# Mutating a minibinder against TrpR, YerC/YecD

The binder covers a mostly helical surface of the bacterial protein TrpR, YerC/YecD. A tyrosine and a pair of arginines lie at one end of this patch, which runs past threonines and alanines to another arginine and a group of histidines.

Target sequence: MTDQITSPQTTELFEAMLSLKTVDECRSFFRDLCTIGEIEAMTERFQVAKLIDQKIPYREISRQTGSSTATITRVAHWMHHGMGGYRLMLDRAT

The starting design is an 85-residue minibinder that meets this surface with helices 1 and 2.

Starting sequence: SWQELGDEVEAMYQEKLKFIKFAKGAYEMVRGEYKEELKVSKKAGGLTQAAKEYAQMLKSMKADIPADEAEAEALKKLAEWLYAQ

Folding the sequences together gives this model.
């Protein structure tokens, strides 16, 4: 395995994420860890994933979120051919 | 090794091909929706706002595909070079 998502350092980061207990703790940690732009990009992808899951047409997703077609297509692709992470989180949100 | 790096780049190439295939399918799906909206525009006596939005979306999607294909070609050439080392 390369230096992808399985390194000891990556695992340590995921374990730190698992220790977060509240939205405020998430805000603090992610604000320190990420730029504002990175947080906004992640938020956008999650919103797009929610709308794709609801079977909203791409045009309406773009209008509701302001997302580019490139973003919508990449999220949709990954929902079908990724690691199942979007499905996992969307199931928990309901 | 050079072969291990080649394998990693080859995997990136294959994932890029899967994405390009998906993106082309998404383009055709949106194009079909646009065609249906053009029928609505005809009944309305002019282009609807939705039709104008579809046209811009399709223009953007069409422009992205050649860029993705160029990236795939570069990955393929890199993998071939690594395998030849």
């Amino acid at each position: 395995m390369t230096d992808q998502i399985t390194s000891p350092q990556t695992t340590e980061l995921f374990e730190a994420m698992l220790s977060l207990k509240t939205v405020d703790e998430c805000r603090s940690f992610f604000r320190d860890l990420c730029t504002i732009g990175e947080i906004e990009a992640m938020t956008e992808r999650f919103q797009v994933a929610k709308l794709i899951d609801q079977k909203i047409p791409y045009r309406e997703i773009s209008r509701q979120t302001g997302s580019s077609t490139a973003t919508i297509t990449r999220v949709a692709h990954w929902m079908h051919h990724g690691m199942g992470g979007y499905r996992l989180m969307l199931d928990r949100a309901t | 090794s050079w072969q291990e790096l080649g394998d990693e780049v080859e995997a990136m190439y294959q994932e890029k091909l899967k994405f390009i295939k998906f993106a082309k399918g998404a383009y055709e799906m949106v194009r079909g929706e646009y065609k249906e909206e053009l029928k609505v525009s005809k009944k309305a006596g002019g282009l609807t706002q939705a039709a104008k939005e579809y046209a811009q979306m399709l223009k953007s999607m069409k422009a992205d595909i050649p860029a993705d294909e160029a990236e795939a070609e570069a990955l393929k050439k890199l993998a071939e070079w690594l395998y030849a080392q």

Nothing here rests on measurement; every structure and every effect on binding is predicted. Each design is made from, and compared with, the best one so far, called the baseline.

1. E8T/F22T alters helix 1. Binder E8 has no steady target contact, while F22 rests against target T73, A76, H77 and H80. Bearing these mutations, the binder is predicted to bind less strongly than the starting design. No reliable bound arrangement emerges. Threonine probably cannot cover the surface that a phenyl ring does, although its effect is not separated from that of E8T.

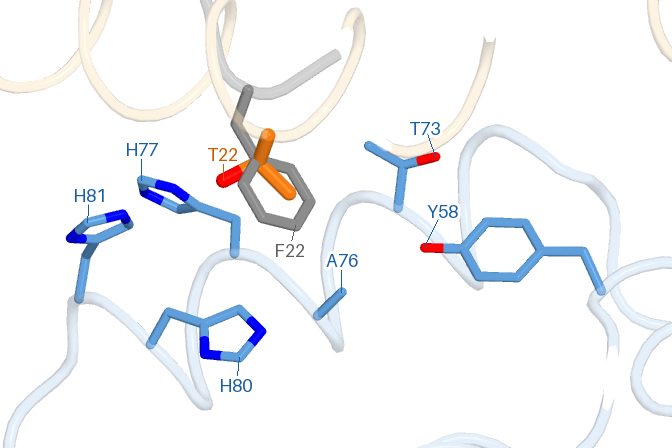
F22T near target Y58, T73, A76, H77, H80 and H81, with the old side chain gray, the new one orange and target residues blue. Only one of the repeated predictions is pictured each time, with dashes for its possible hydrogen bonds; the description keeps to bonds found in a majority of the models.

2. A26E/D68E changes A26 on helix 1, which touches target Y58, and D68 on helix 2, which has no regular partner. This variant's affinity is estimated to be higher than the baseline's, and both mutations are carried forward. E26 lies against target Y58 and hydrogen-bonds to it, E68 forms a salt bridge with target R74, and binder D64 gains a hydrogen bond to target T69. The longer side chains plausibly reach polar partners, and either or both may account for the gain.

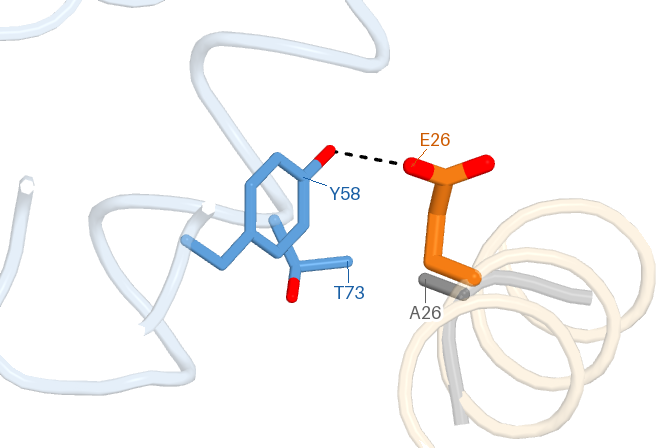
A26E beside target Y58 and T73.

3. F19Y/E68R adds a hydroxyl to the helix 1 ring lying on target T73, R74 and H77, and reverses the charge paired with R74. This likely makes for a looser binder than the baseline. Y19 keeps the ring's contacts, but R68 finds no partner, binder F22 loses a contact with target H81, and the bond from binder D64 to target T69 disappears. Replacing a salt bridge with like charges is a plausible cause, though the hydroxyl may contribute.

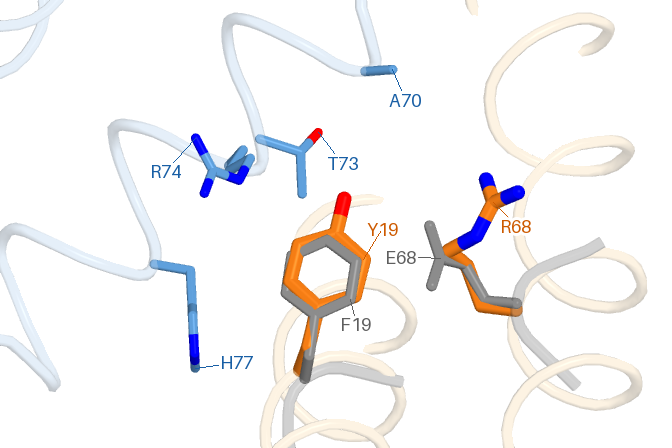
F19Y/E68R with target A70, T73, R74 and H77.

4. L5R/E53N replaces L5 on helix 1, which touches target M1, and E53 on helix 2, which forms salt bridges with target R59 and R63. Note on this pair: predicted binding goes down sharply. R5 makes no lasting contact, and N53 still touches target R59 but, being neutral, cannot form either bridge. The lost charge pairing seems the likelier cause, but L5R may share in the drop.

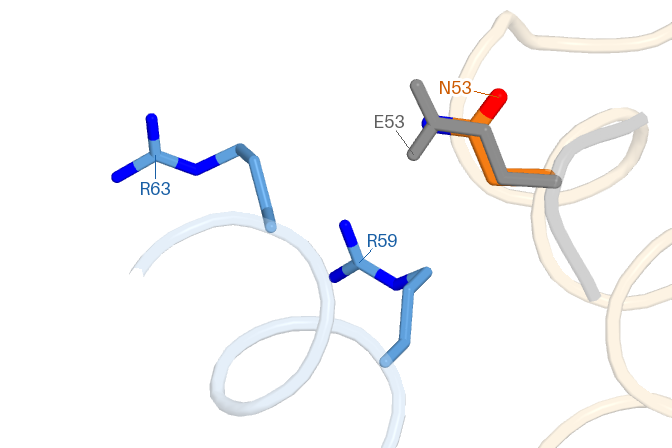
E53N facing target R59 and R63.

5. V30F/S60A enlarges V30 on helix 1, which sits against target Y58, and removes the helix 2 hydroxyl that hydrogen-bonds to target T69. With these mutations, the binder is expected to bind far less strongly. It cannot be placed on the target with confidence. Phenylalanine may crowd the target's tyrosine, and alanine's side chain cannot supply the hydrogen bond.

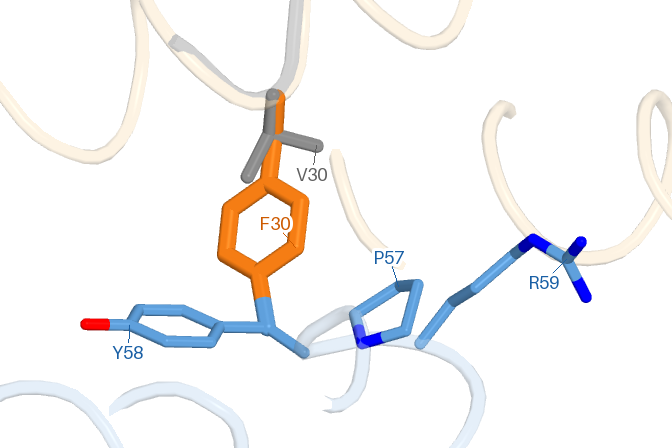
V30F near target P57, Y58 and R59.

6. Y54D puts an acid in place of the helix 2 ring that leans on target R59. The variant's affinity is estimated to be close to that of the baseline, which stays in place. D54 forms a salt bridge with target R59 while binder E53 loses its own. The arginine appears simply to change partners, so a new salt bridge need not be a net gain.

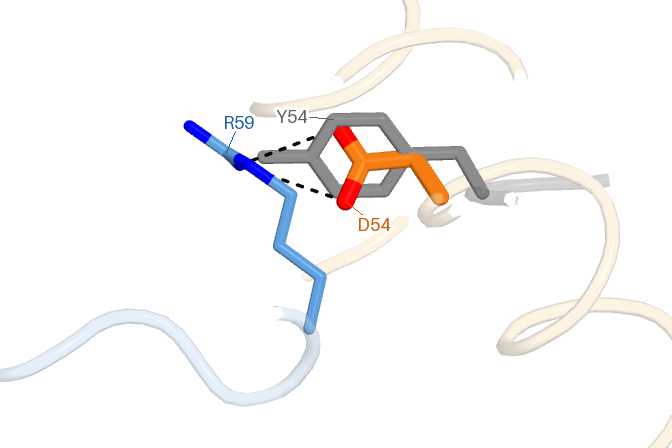
Y54D beside target R59.

7. F19W/E53R enlarges the ring on target T73, R74 and H77 and reverses the charge that pairs with target R59 and R63. The combination likely makes the binder far looser than the baseline. The modelled complex is too uncertain to give contacts. R53 would be expected to repel the target's arginines, and tryptophan may also fit poorly.

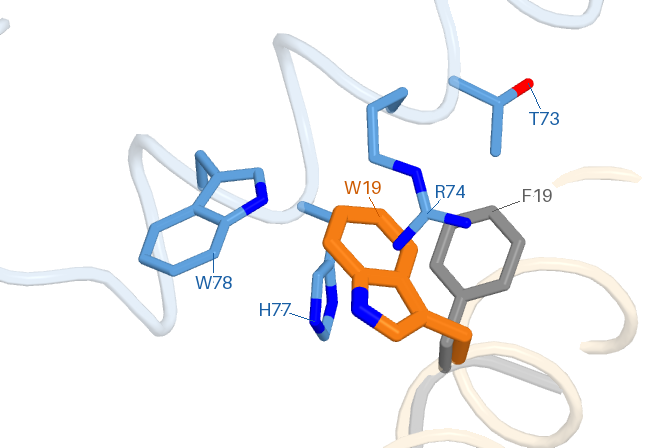
F19W laid onto the earlier design's pose, with target T73, R74, H77 and W78.

8. F22Q/E26W changes neighbours on helix 1: F22 covers target T73, A76, H77, H80 and H81, and E26 hydrogen-bonds to target Y58. Note on this design: computed binding falls steeply. No dependable binding geometry is found. Glutamine gives up a flat nonpolar face and tryptophan replaces a carboxylate with bulk, so either could disrupt the fit.

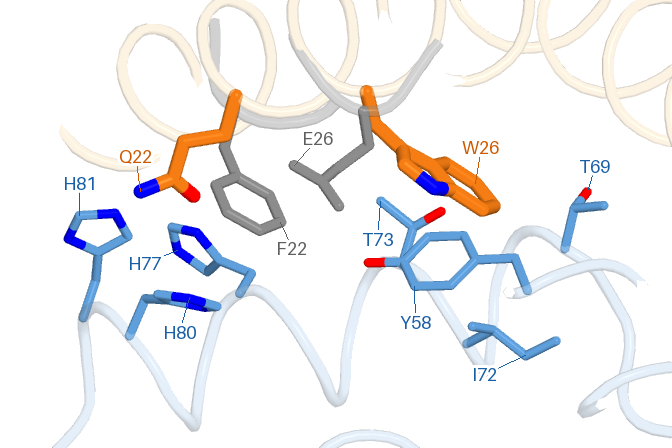
F22Q/E26W laid onto the earlier pose, with target Y58, T69, I72, T73, H77, H80 and H81.

9. E8V/E26V replaces two helix 1 glutamates. In the baseline, E8 touches target M1 and E26 bonds to target Y58. Bearing both valines, the binder is predicted to bind less strongly. Each valine touches the same partner as before, but the hydrogen bond to Y58 is gone. Binder V30 also leaves that tyrosine, and binder D64 loses its bond to target T69. This suggests that nonpolar contact alone is second best at position 26, though E8V may contribute.

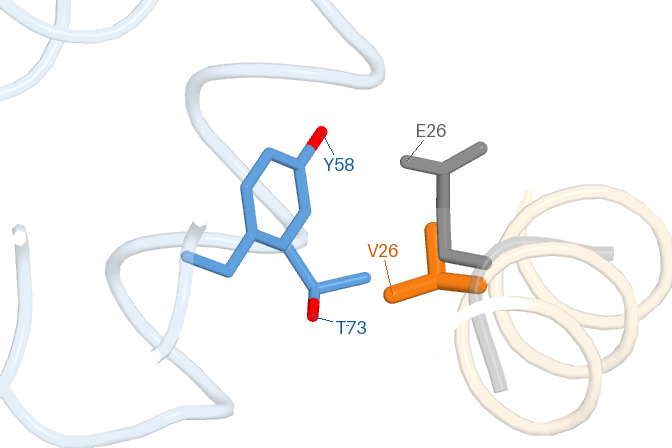
E26V beside target Y58 and T73.

10. F22Y/E53M adds a hydroxyl to the ring beside target A76 and the histidines, and removes the charge facing target R59 and R63. The variant's affinity is estimated to be far below the baseline's. Its position on the target is unresolved. Methionine cannot form salt bridges, as was true of asparagine here, so the result does not show whether tyrosine alone would be tolerated at position 22.

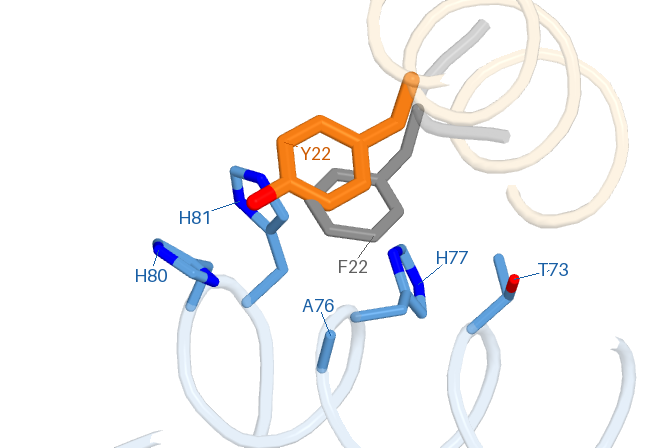
F22Y laid onto the earlier pose, with target T73, A76, H77, H80 and H81.

11. F22S/E33A shrinks two helix 1 residues: F22, which spans the target from T73 to H81, and E33, which only grazes target P57. These mutations likely leave the binder much looser than the baseline. No trustworthy complex is obtained. Since E33 makes so little contact, losing the aromatic ring is the more probable cause.

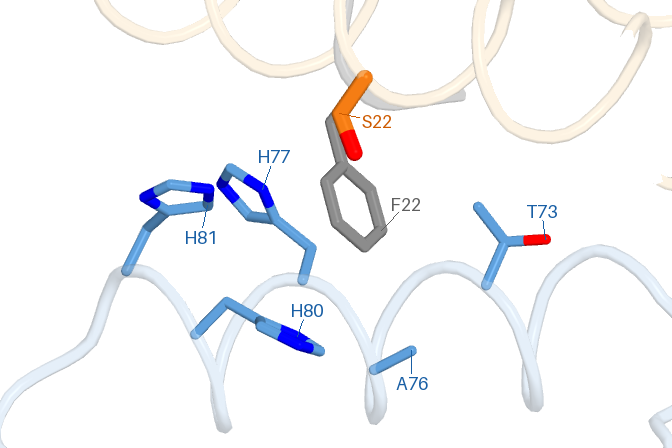
F22S laid onto the earlier pose, with target T73, A76, H77, H80 and H81.

12. D64W puts a large aromatic residue on helix 2, where aspartate hydrogen-bonds to target T69. Note on D64W: predicted binding goes up, and this becomes the baseline. W64 also hydrogen-bonds to target T69 and lies across T69, A70 and T73, while binder E26 gains contact with that same T73. Covering these small side chains apparently outweighs losing binder F22's contact with target H81 and binder E53's bridge to target R63.

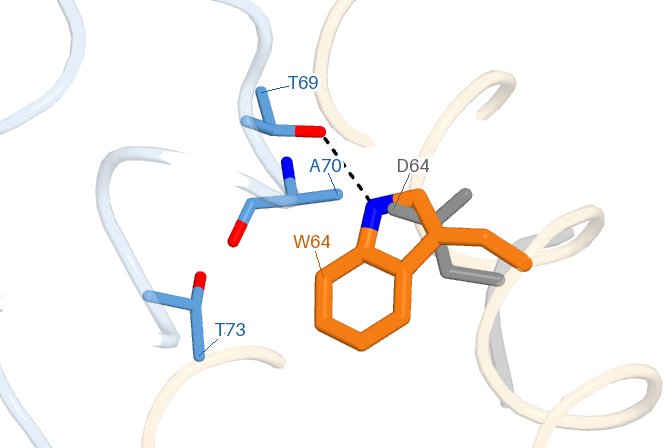
D64W with target T69, A70 and T73.

13. F22K/E53W replaces the ring on target T73, A76, H77 and H80, along with the acid paired with target R59. Carrying both mutations, the binder is predicted to bind far less strongly. Its placement is too doubtful to interpret. Flexible, charged lysine is probably a poor substitute for a phenyl ring, and tryptophan offers the arginine no opposite charge.

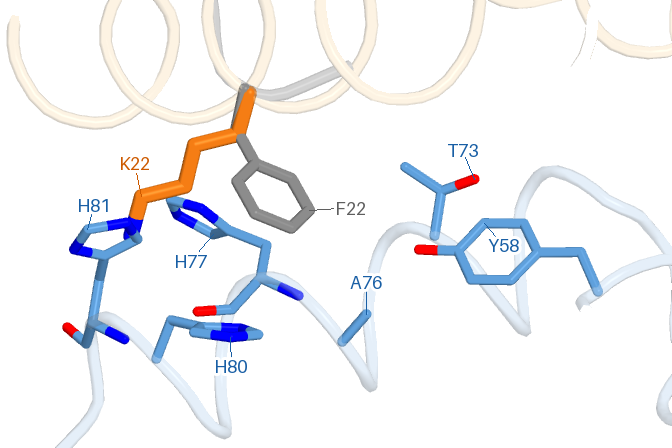
F22K laid onto the earlier pose, with target Y58, T73, A76, H77, H80 and H81.

14. F22L/A50E swaps that same ring for leucine and lengthens A50, a helix 2 residue touching target R59. The variant's affinity is estimated to be much lower than the baseline's. No clear binding mode emerges. Leucine may lack the flat shape that suits the target's histidines, or glutamate may be too large for position 50 despite its complementary charge.

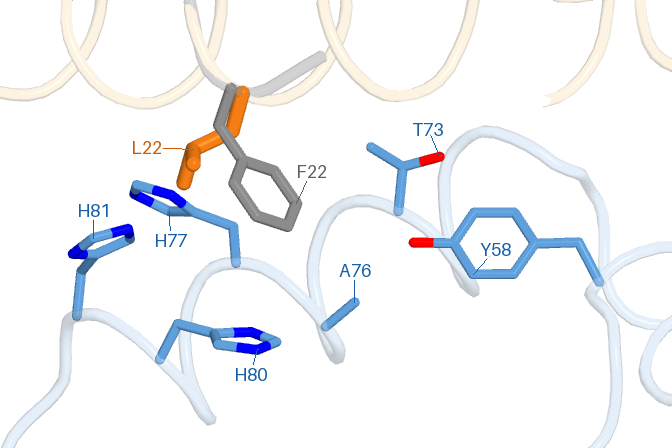
F22L laid onto the earlier pose, with target Y58, T73, A76, H77, H80 and H81.

15. W64D/P66K restores aspartate where tryptophan covers target T69, A70 and T73, and replaces a helix 2 proline that has no steady target contact. The pair likely makes a tighter binder than the baseline, and both mutations are kept. D64 hydrogen-bonds to target T69 and the backbone of A70, binder S60 gains contact with target T69, and K66 has no partner. This sequence differs from design 2 only by P66K, which points to that mutation. Its own contacts explain nothing, but removing proline may let the helix present D64 better.

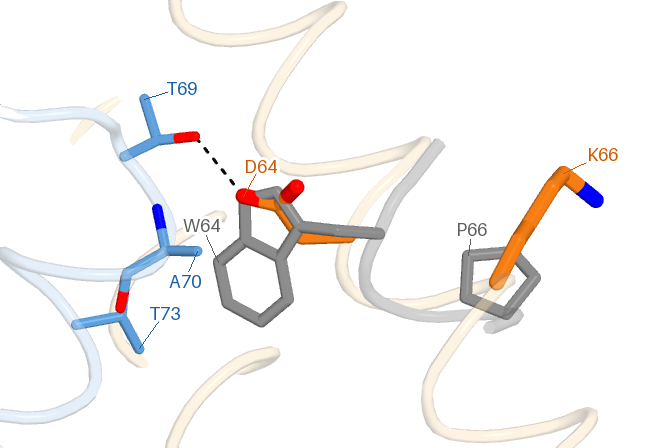
W64D/P66K with target T69, A70 and T73.

16. Y54H puts a smaller ring where tyrosine rests on target R59. Note on Y54H: modelled binding goes down. H54 still touches that arginine, and binder M61 gains contact with target Y58, so the contacts do not explain the decline. Perhaps histidine gives up some of tyrosine's surface without the compensating charge that aspartate offers.

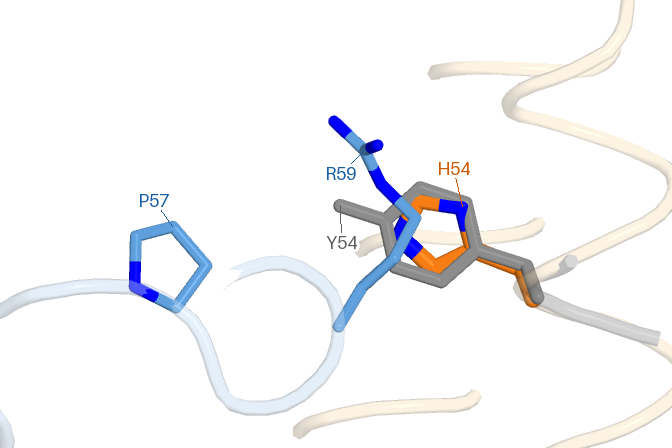
Y54H near target P57 and R59.

17. E26M/E33I makes two helix 1 positions nonpolar: E26, hydrogen-bonded to target Y58, and E33, which brushes target P57. Bearing these mutations, the binder is expected to bind far less strongly. No convincing complex is predicted. Losing the hydrogen bond would fit the result with valine at position 26, but the larger drop may also reflect methionine's bulk or E33I.

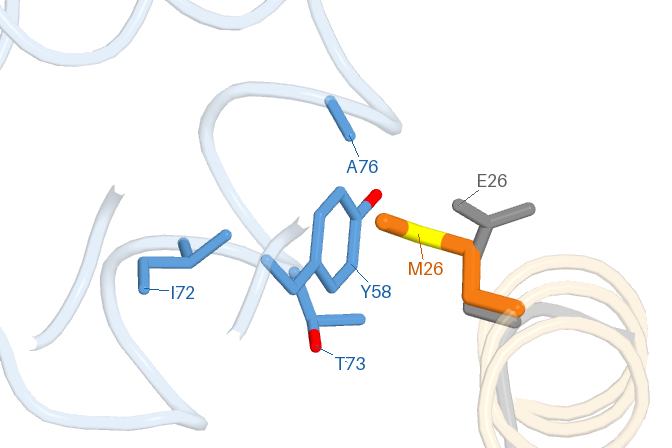
E26M laid onto the earlier pose, with target Y58, I72, T73 and A76.

The best design overall is design 15, which differs from the start by A26E/P66K/D68E. It is predicted to bind far better than the starting design, and its interface is modelled with confidence.

Final sequence: SWQELGDEVEAMYQEKLKFIKFAKGEYEMVRGEYKEELKVSKKAGGLTQAAKEYAQMLKSMKADIKAEEAEAEALKKLAEWLYAQ

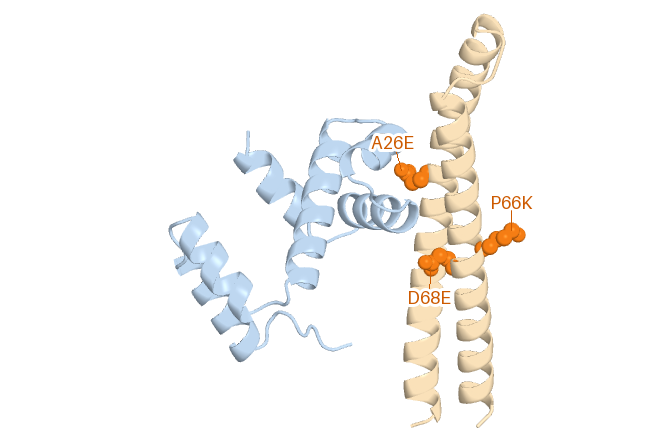
The final complex, with the target pale blue, the binder pale orange and the side chains changed by A26E/P66K/D68E as orange spheres.

Against this target, the predictions favor a nonpolar centre bordered by well-placed acids. On helix 1, binder F19 and F22 cover the surface around target T73 and H77, while binder M29 and V30 meet target Y58. On helix 2, binder M57, S60 and M61 gather around target T69, and binder A50 and Y54 rest on target R59. The favored acids are E26 for target Y58, E53 for target R59 and E68 for target R74. With proline at binder position 66, tryptophan is preferred to aspartate at 64, but the best predicted combination is D64 with K66.

The predictions argue against replacing binder F22, removing the acid at 26 or 53, facing the target's arginines with positive charge, using histidine at 54, or combining a bulky residue at 30 with loss of the hydroxyl at 60. Apart from Y54H, these cautions come from paired mutations, so they are firmest where the pattern recurs: keep phenylalanine at 22 and glutamate at 26 and 53.